A site that mixes acidic and basic side chains with exposed aromatic and aliphatic ones poses a double problem: a binder must cover the nonpolar surface while satisfying the polar groups it takes away from water. Here the site belonged to a DUF1684 domain-containing protein from Sphingobacteriaceae, and the binder was an antibody Fv. All structures and outcomes were computed from models of the interface, not measured.

Target sequence: MKIFTFLLLLISMNSFAQSYAEQIAKHREAYMQDFIKDERAPLKKSDLQNLHFYDADSTYKIFATIALLKNEKVFKMPAFNGSSSDYYRYAHVNFVLDEKKIQMTLYRSVALSNNPLYKDHLFLPFTDETNNKETYGGGRYIDLDAKEIVDNHIEIDFNKAYNPYCAFSEGYRCPVPPEENDLQLAIKAGEKLYTGKKKHQK

Starting design: VH: EVQLLESGGGLVQPGGSLRLSCAASGFTFSKSLMMWVRQAPGKGLEWVSSIFDDGSSTFYADTVKGRFTISRDNSKNTLYLQMNSLRAEDTAVYYCARFTKSVRILFPYWGQGTLVTVSS VL: QSALTQPASVSGSPGQSITISCTGTSSVNLGNLLVSWYQQHPGKAPKLMIYDDMLRSSGVSNRFSGSKSGNTASLTISGLQAEDEADYYCSSLTIDARLVFGTGTKVTVL

Predicted complex (target, then binder):
Amino acid sequence: MKIFTFLLLLISMNSFAQSYAEQIAKHREAYMQDFIKDERAPLKKSDLQNLHFYDADSTYKIFATIALLKNEKVFKMPAFNGSSSDYYRYAHVNFVLDEKKIQMTLYRSVALSNNPLYKDHLFLPFTDETNNKETYGGGRYIDLDAKEIVDNHIEIDFNKAYNPYCAFSEGYRCPVPPEENDLQLAIKAGEKLYTGKKKHQK
Amino acid sequence: EVQLLESGGGLVQPGGSLRLSCAASGFTFSKSLMMWVRQAPGKGLEWVSSIFDDGSSTFYADTVKGRFTISRDNSKNTLYLQMNSLRAEDTAVYYCARFTKSVRILFPYWGQGTLVTVSS
Amino acid sequence: QSALTQPASVSGSPGQSITISCTGTSSVNLGNLLVSWYQQHPGKAPKLMIYDDMLRSSGVSNRFSGSKSGNTASLTISGLQAEDEADYYCSSLTIDARLVFGTGTKVTVL
């Protein structure tokens, strides 16, 4: 009786211990599968071995306060290919990481906000002190959904930060992270520098 | 590799019915907005109907509303178009098209089409 | 339900550049949407050439370029070649899940 009950508790505790690392592994597997499934994607199956990630680290899973902005004007967000597209500032998020108070801005694309599949999409482009060292020099992105906002809070998980497709290939319109989202610390979470050969579009 | 394979086209008399199918593979069908688009001989492309990923929301062009029904079976990765009360002007090649929520930018892919001919 | 206006035809000689316009309506403002362009040869399914206003689909020649200003999108074909003779359609997806097409433009290579 007691031995049987003790074994059930051990199984339950072990399941909790693996939950976050398994969640990040599933997220990364889905991310890598998108390169195979998406005809627009820049990488093939043989290139996926050149994708690298920091180990999952729950200290970079942030519960941030969010303040929605009012009366923000549409502006031209520049892209690395020299084009631009219309965005507006949607919200500020505030949190503490490594004893530093950090504010970041969430953006909405005008075009995506008018798309039935992306109407709630929020865009979090950023740069940090890892860029051009362990991570892509053009910065990284996080995608969020407005439905994730609960009681003036939103979860920002830097373990889900990913490289723009411009890290892998020419031929994409990749927004340049604005200076207001240049973080004065090293975010050692999420996708690392791609080690394969960058592809060129003729 | 994304594949969309339409079937079920053929010759039918006015007032008749036909059911089109589109077998999908190579993408997450259950997370994709799906559509039927048609093209009458010598004419341009015309949107016919759309269905959301969970099947709960459907939309129809005015020219087919009340006669056509779009549906999907996510367990079989299959899109359907039930066409009733067919008219001569419904004669067209019918294309299955997909859009997906998993991409930041929609990248539409088209099937090869299935011909529906409505004539006596 | 047609919403986007294109010229019925455009022609050019080999090596020239041509431009196809695509204009939205009062209710379908292309400035707030993403525009795609399709090429269709006779008897073939449409082929995606340009998406996201200006990005070329995989395998599409850099002779094809897209742009957008206000409610008007444009497809430019430089160095016109015989195989470019086809019908061309612009398209956009609206918030109510309608795929709106242009009226189509027949390109003739003289």

Binder residues are marked HC (heavy chain) or LC (light chain), while unmarked residues are the target's; numbering runs sequentially along each chain. Each step was built on, and compared with, the best design so far, termed the incumbent.

## Step 1: HC position 57

HC S57K, in CDR-H2, scored far below the starting design. Neither serine nor lysine made lasting contact with the target. LC L55 lost its packing against R173, but the contacts offered little explanation for so large a drop.

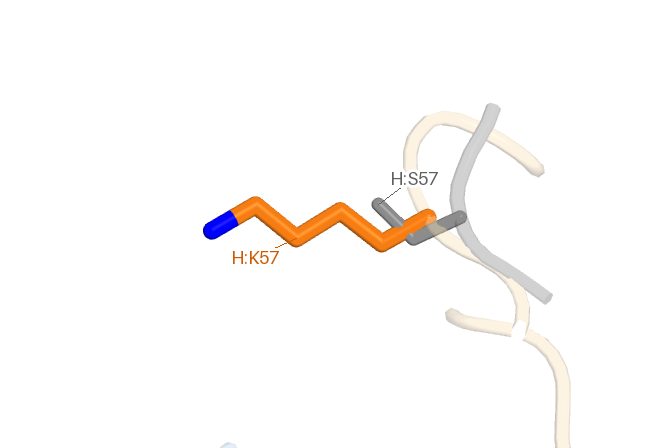
HC S57K, with the old side chain gray and the new orange; target residues, blue in close-ups, lie too far away to be drawn. Throughout, dashed lines are the polar contacts of just the one model drawn; the discussion ignores those that don't recur across predictions.

## Step 2: HC position 102

HC S102N, in CDR-H3, gave a better predicted binder and became the incumbent. Serine had only grazed D34 and Y118, whereas asparagine hydrogen-bonded to D38 and made a backbone hydrogen bond with Y118. HC V103 also gained packing on H121, and HC R104 formed salt bridges with D34 and D143. The longer amide may have helped seat the whole loop.

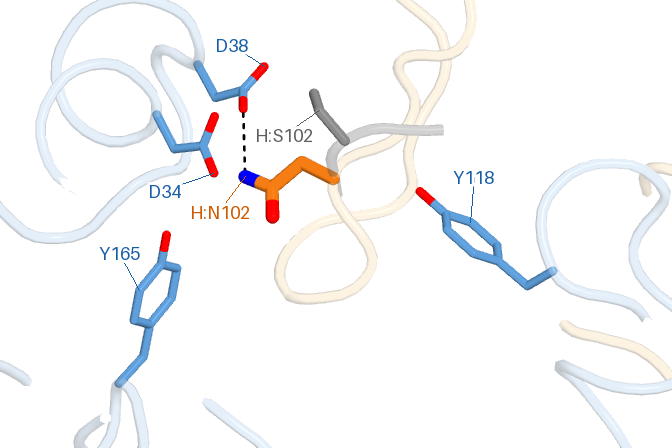
HC S102N with target D34, D38, Y118 and Y165.

## Step 3: HC position 105

HC I105N scored level with the incumbent and was not kept. Isoleucine's packing against R40, A41 and Y165 gave way to glancing contacts, and HC R104 lost its salt bridge to D143. Nonpolar bulk here was apparently dispensable.

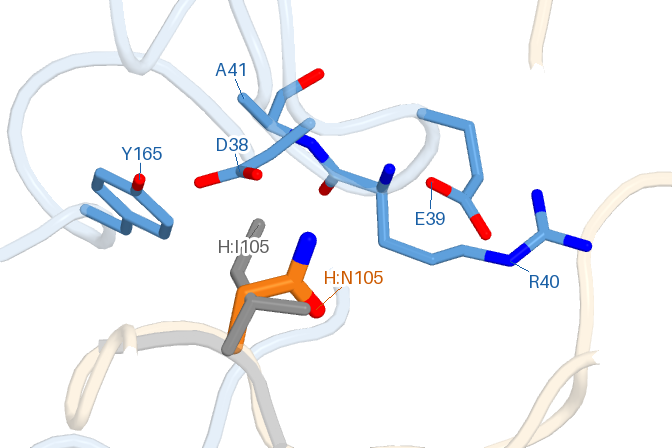
HC I105N with target D38, E39, R40, A41 and Y165.

## Step 4: LC position 57

LC S57Y, in CDR-L2, left the score essentially unchanged and was set aside. Serine had brushed R40; tyrosine lay against it and hydrogen-bonded to E39. Lost packing between LC M54 and R173 may have offset these gains.

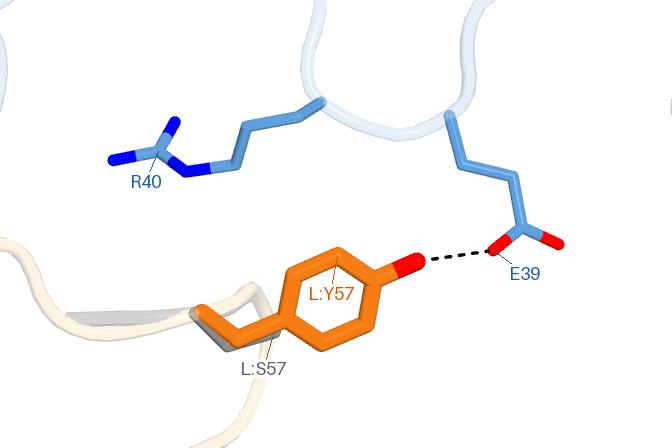
LC S57Y with target E39 and R40.

## Step 5: HC 106 and 109, LC 58 and 93

Together, HC L106I, HC Y109N, LC S58Y and LC L93V were far inferior by the score. The original residues had rested on L112 and Y118 (HC L106), E39 (HC Y109) and P116 (LC L93), with LC S58 skirting R40. The variant could not be placed reliably, so no single cause could be identified.

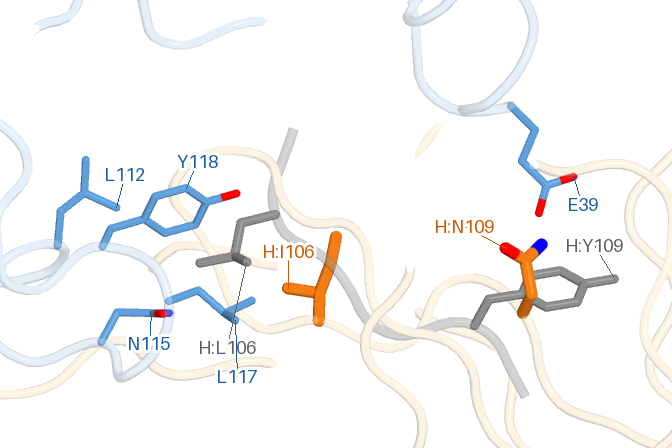
HC L106I and HC Y109N, laid onto the incumbent's pose, with target E39, L112, N115, L117 and Y118.

## Step 6: HC 27, LC 33, 53 and 56

HC F27L, LC L33E, LC D53E and LC R56Q produced a poorer predicted binder. LC E53 made a salt bridge to R173, which aspartate had scarcely reached, but LC Q56 lacked arginine's hydrogen bond to Q201. The other two positions remained peripheral. HC N102 and HC V103 lost their backbone hydrogen bonds to Y118, perhaps outweighing the new ion pair.

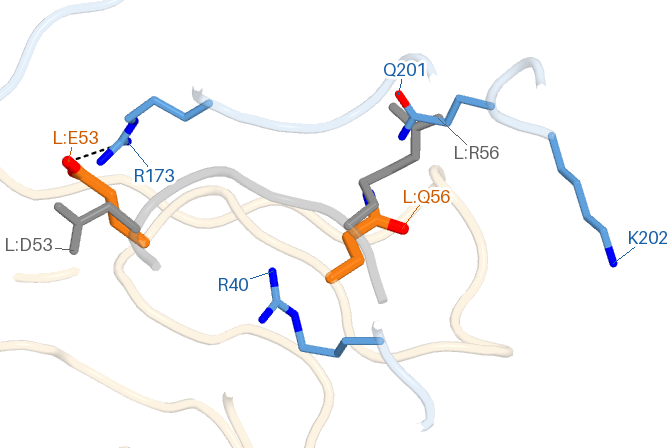
LC R56Q and LC D53E with target R40, R173, Q201 and K202.

## Step 7: LC position 51

The framework mutation LC Y51K was expected to be a much weaker binder. Like tyrosine, lysine packed against R40, and it added a salt bridge to D38. However, HC V103 lost its backbone bond to Y118, and HC R104 lost contact with D143 and Y165. The aromatic ring may have supported the neighboring CDR-H3 in a way a flexible cation could not.

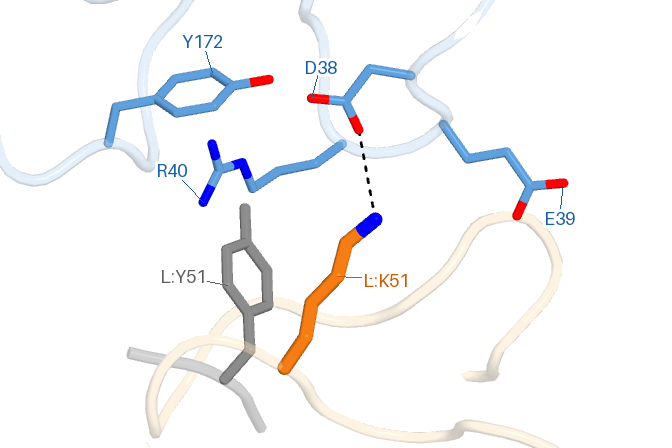
LC Y51K with target D38, E39, R40 and Y172.

## Step 8: HC 101, 105 and 108, LC 53

The combination of HC K101N, HC I105N, HC P108I and LC D53E was superior by the score, and all were carried forward. HC N101 exchanged lysine's packing on L117 for a backbone hydrogen bond with Y118. HC N105 bonded to the R40 backbone, and the longer LC E53 both packed on R173 and paired with its charge. Position 108 stayed out of contact. No mutation could be credited individually, and HC I105N alone had been neutral.

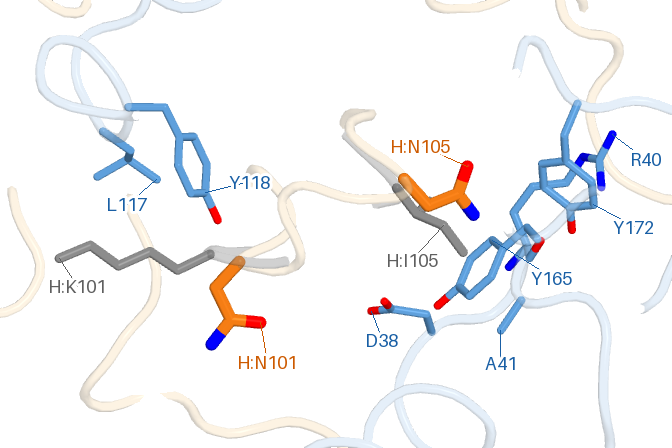
HC I105N and HC K101N with target D38, R40, L117, Y118 and Y165.

## Step 9: HC 106 and 109, LC 34 and 55

A variant carrying HC L106I, HC Y109Q, LC L34F and LC L55N fell far below the incumbent's score. HC I106 and LC F34 both added contact with L112, and HC Q109 hydrogen-bonded to E39 where tyrosine had packed. LC N55, however, gave up leucine's packing on Y172, a plausible but unisolated cause.

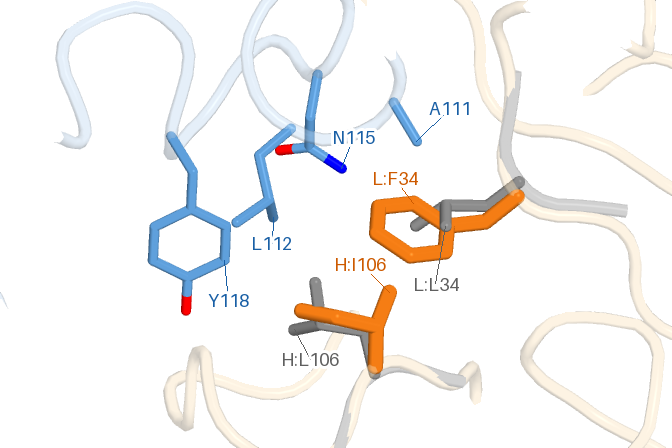
LC L34F and HC L106I with target A111, L112, N115 and Y118.

## Step 10: LC position 32

With LC N32L, in CDR-L1, the design scored about the same, and the incumbent stood. Both residues packed on V110 and made a backbone hydrogen bond with N114, suggesting that the amide side chain was not required.

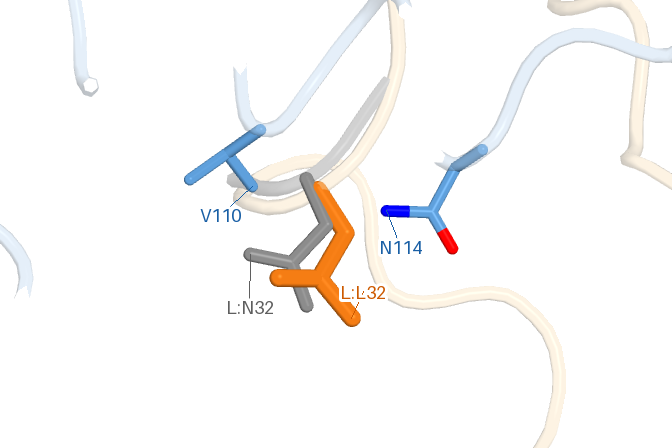
LC N32L with target V110 and N114.

## Step 11: HC 27, LC 32, 33 and 51

HC F27P, LC N32G, LC L33R and LC Y51D made a far poorer predicted binder. Glycine kept the backbone bond to N114 but lost the packing on V110, while the other positions had little target contact before or after. The pose shifted, and HC F52 left P116. Removing LC Y51 may again have contributed.

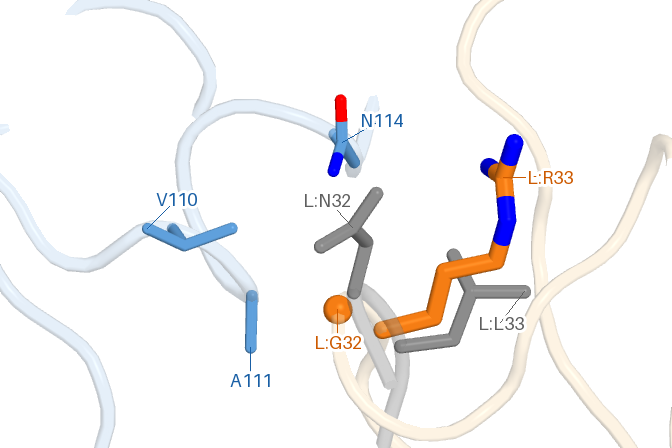
LC N32G and LC L33R with target V110, A111 and N114.

## Step 12: HC 101, 104 and 107, LC 56

By the score, HC N101F, HC R104I, HC F107D and LC R56N were greatly inferior. No dependable pose emerged. The original residues had engaged Y118 (HC N101) and R40 (HC F107, LC R56), while HC R104 had paired with D34 and D143 amid Y31, Y162 and Y165. Isoleucine cannot form such salt bridges, although its share of the loss was unknown.

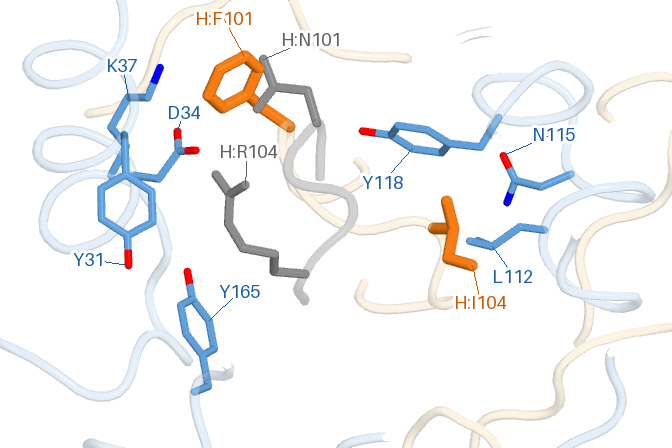
HC R104I and HC N101F, laid onto the incumbent's pose, with target Y31, D34, Y118 and Y165.

## Step 13: LC position 31

LC G31R, in CDR-L1, scored below the incumbent. Arginine came only marginally into contact with D86, as glycine had, and formed no salt bridge. LC D52 lost its backbone bond to R173 and LC E53 its packing there, hinting at an indirect disturbance.

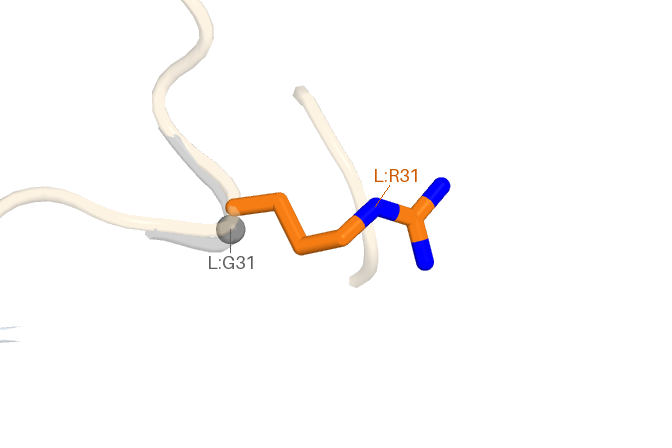
LC G31R, with no target residue near enough to be drawn.

## Step 14: HC position 107

HC F107N was expected to be a stronger binder and replaced the incumbent. Phenylalanine had simply lain against R40; asparagine kept that contact and hydrogen-bonded to both D38 and R40. New hydrogen bonds also joined HC R98 to the K37 backbone, HC I108 to R40 and HC Y109 to D38. An amide, able to donate and accept, probably suited this loop of mixed charge better than a ring.

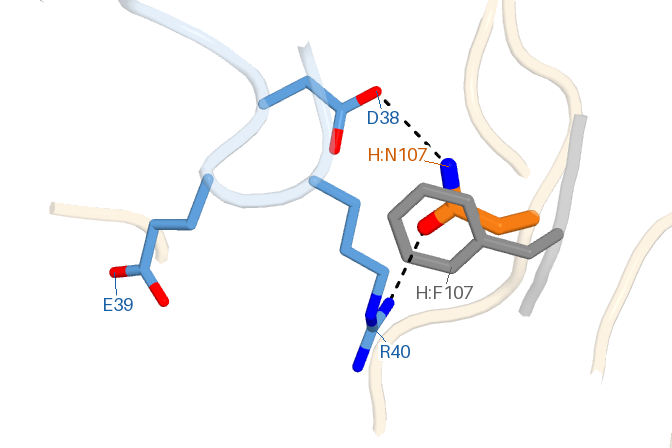
HC F107N with target D38, E39 and R40.

## Step 15: LC position 55

LC L55G yielded a much poorer predicted binder. Leucine had packed against Y172 and R173, whereas glycine held no target contact, and the hydrogen bonds from HC N107 to D38 and R40 disappeared too. In keeping with step 9, nonpolar bulk here appeared to brace the wider interface.

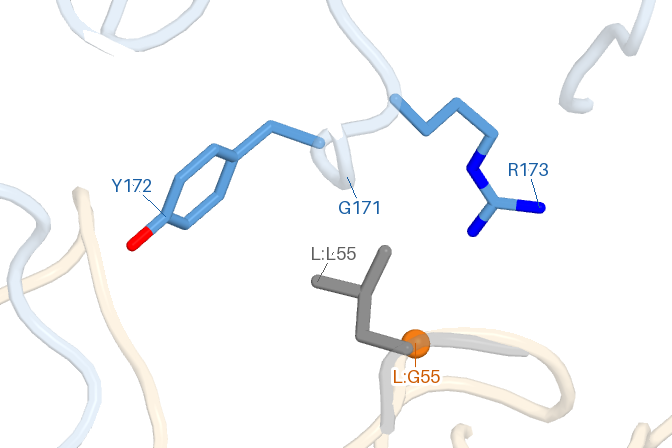
LC L55G with target G171, Y172 and R173.

## Step 16: HC 106 and 108, LC 58 and 97

HC L106G, HC I108T, LC S58A and LC A97V together scored far below the incumbent. The model could not settle on a pose. Glycine removed the side chain that had covered Y118, and alanine the hydroxyl bonded to the E39 backbone; HC I108 and LC A97 had contacted R40 and P116, respectively. Their effects could not be separated.

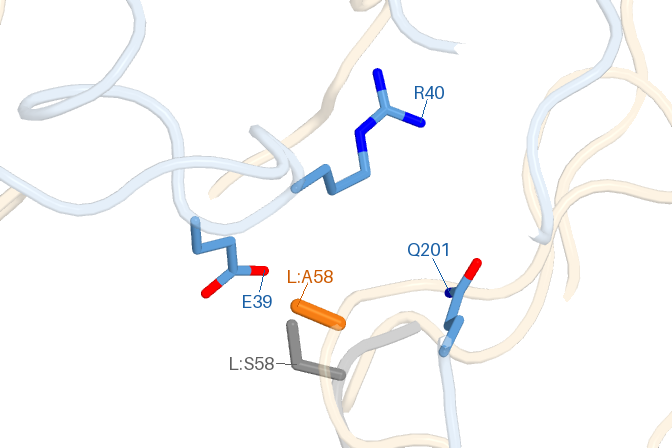
LC S58A with target E39, R40 and Q201.

## Step 17: HC 104, LC 31, 57 and 58

The set HC R104H, LC G31R, LC S57R and LC S58K was expected to be a far weaker binder. Histidine hydrogen-bonded to D143 and Y162 but lacked arginine's salt bridges. LC R57 replaced a hydrogen bond to R40 with a like-charge approach, and LC K58 lost serine's bond to the E39 backbone. Any of these may have added to the cost of LC G31R, already unfavorable alone.

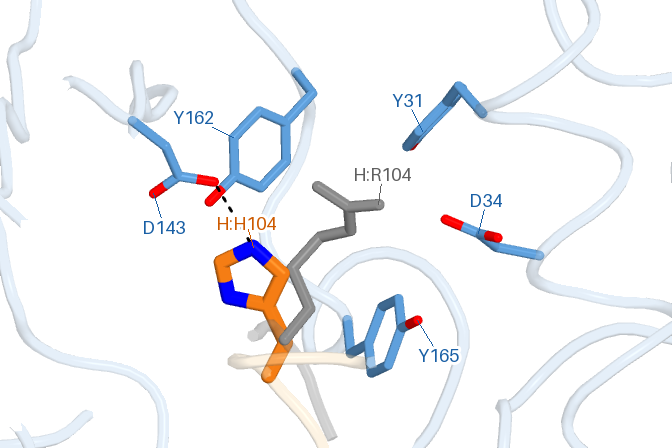
HC R104H with target Y31, D34, D143, Y162 and Y165.

## The resulting design

The best design came from step 14 and carried HC K101N, HC S102N, HC I105N, HC F107N, HC P108I and LC D53E. It scored far above the start, and its interface was predicted with confidence.

Final sequence: VH: EVQLLESGGGLVQPGGSLRLSCAASGFTFSKSLMMWVRQAPGKGLEWVSSIFDDGSSTFYADTVKGRFTISRDNSKNTLYLQMNSLRAEDTAVYYCARFTNNVRNLNIYWGQGTLVTVSS VL: QSALTQPASVSGSPGQSITISCTGTSSVNLGNLLVSWYQQHPGKAPKLMIYDEMLRSSGVSNRFSGSKSGNTASLTISGLQAEDEADYYCSSLTIDARLVFGTGTKVTVL

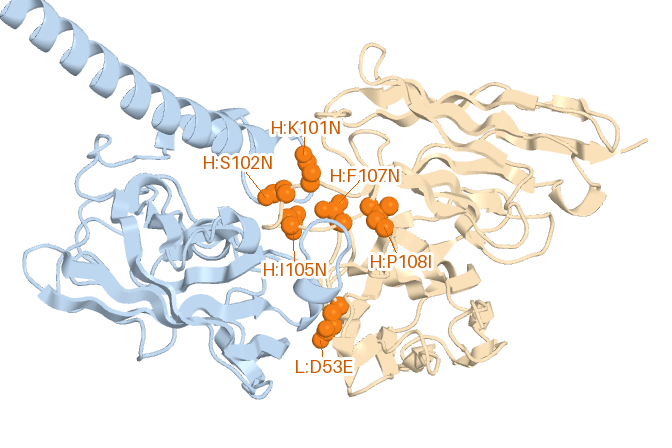
The final complex, with the target pale blue, the binder pale orange and the mutated side chains as orange spheres.

## What the predictions favor

CDR-H3 carried much of the modelled interface. The predictions favored small amides facing D34 and the D38 to R40 loop, most clearly asparagine at HC 102 and HC 107, together with backbone hydrogen bonds to Y118. Arginine at HC 104 suited D34, D143 and the surrounding tyrosines, although it was never varied alone. On the light chain, the models favored leucine at LC 55 against Y172 and R173, tyrosine at LC 51, and acidic residues at LC 52 and LC 53 beside R173. Nonpolar contacts covered P116 to Y118, and every variant that altered HC L106 scored far lower, though always alongside other mutations.

LC 32 and LC 57 tolerated leucine and tyrosine, respectively. The predictions argued against stripping the side chain from LC 55 and against introducing positive charge at HC 57, LC 31 or LC 51, even where it formed a new salt bridge.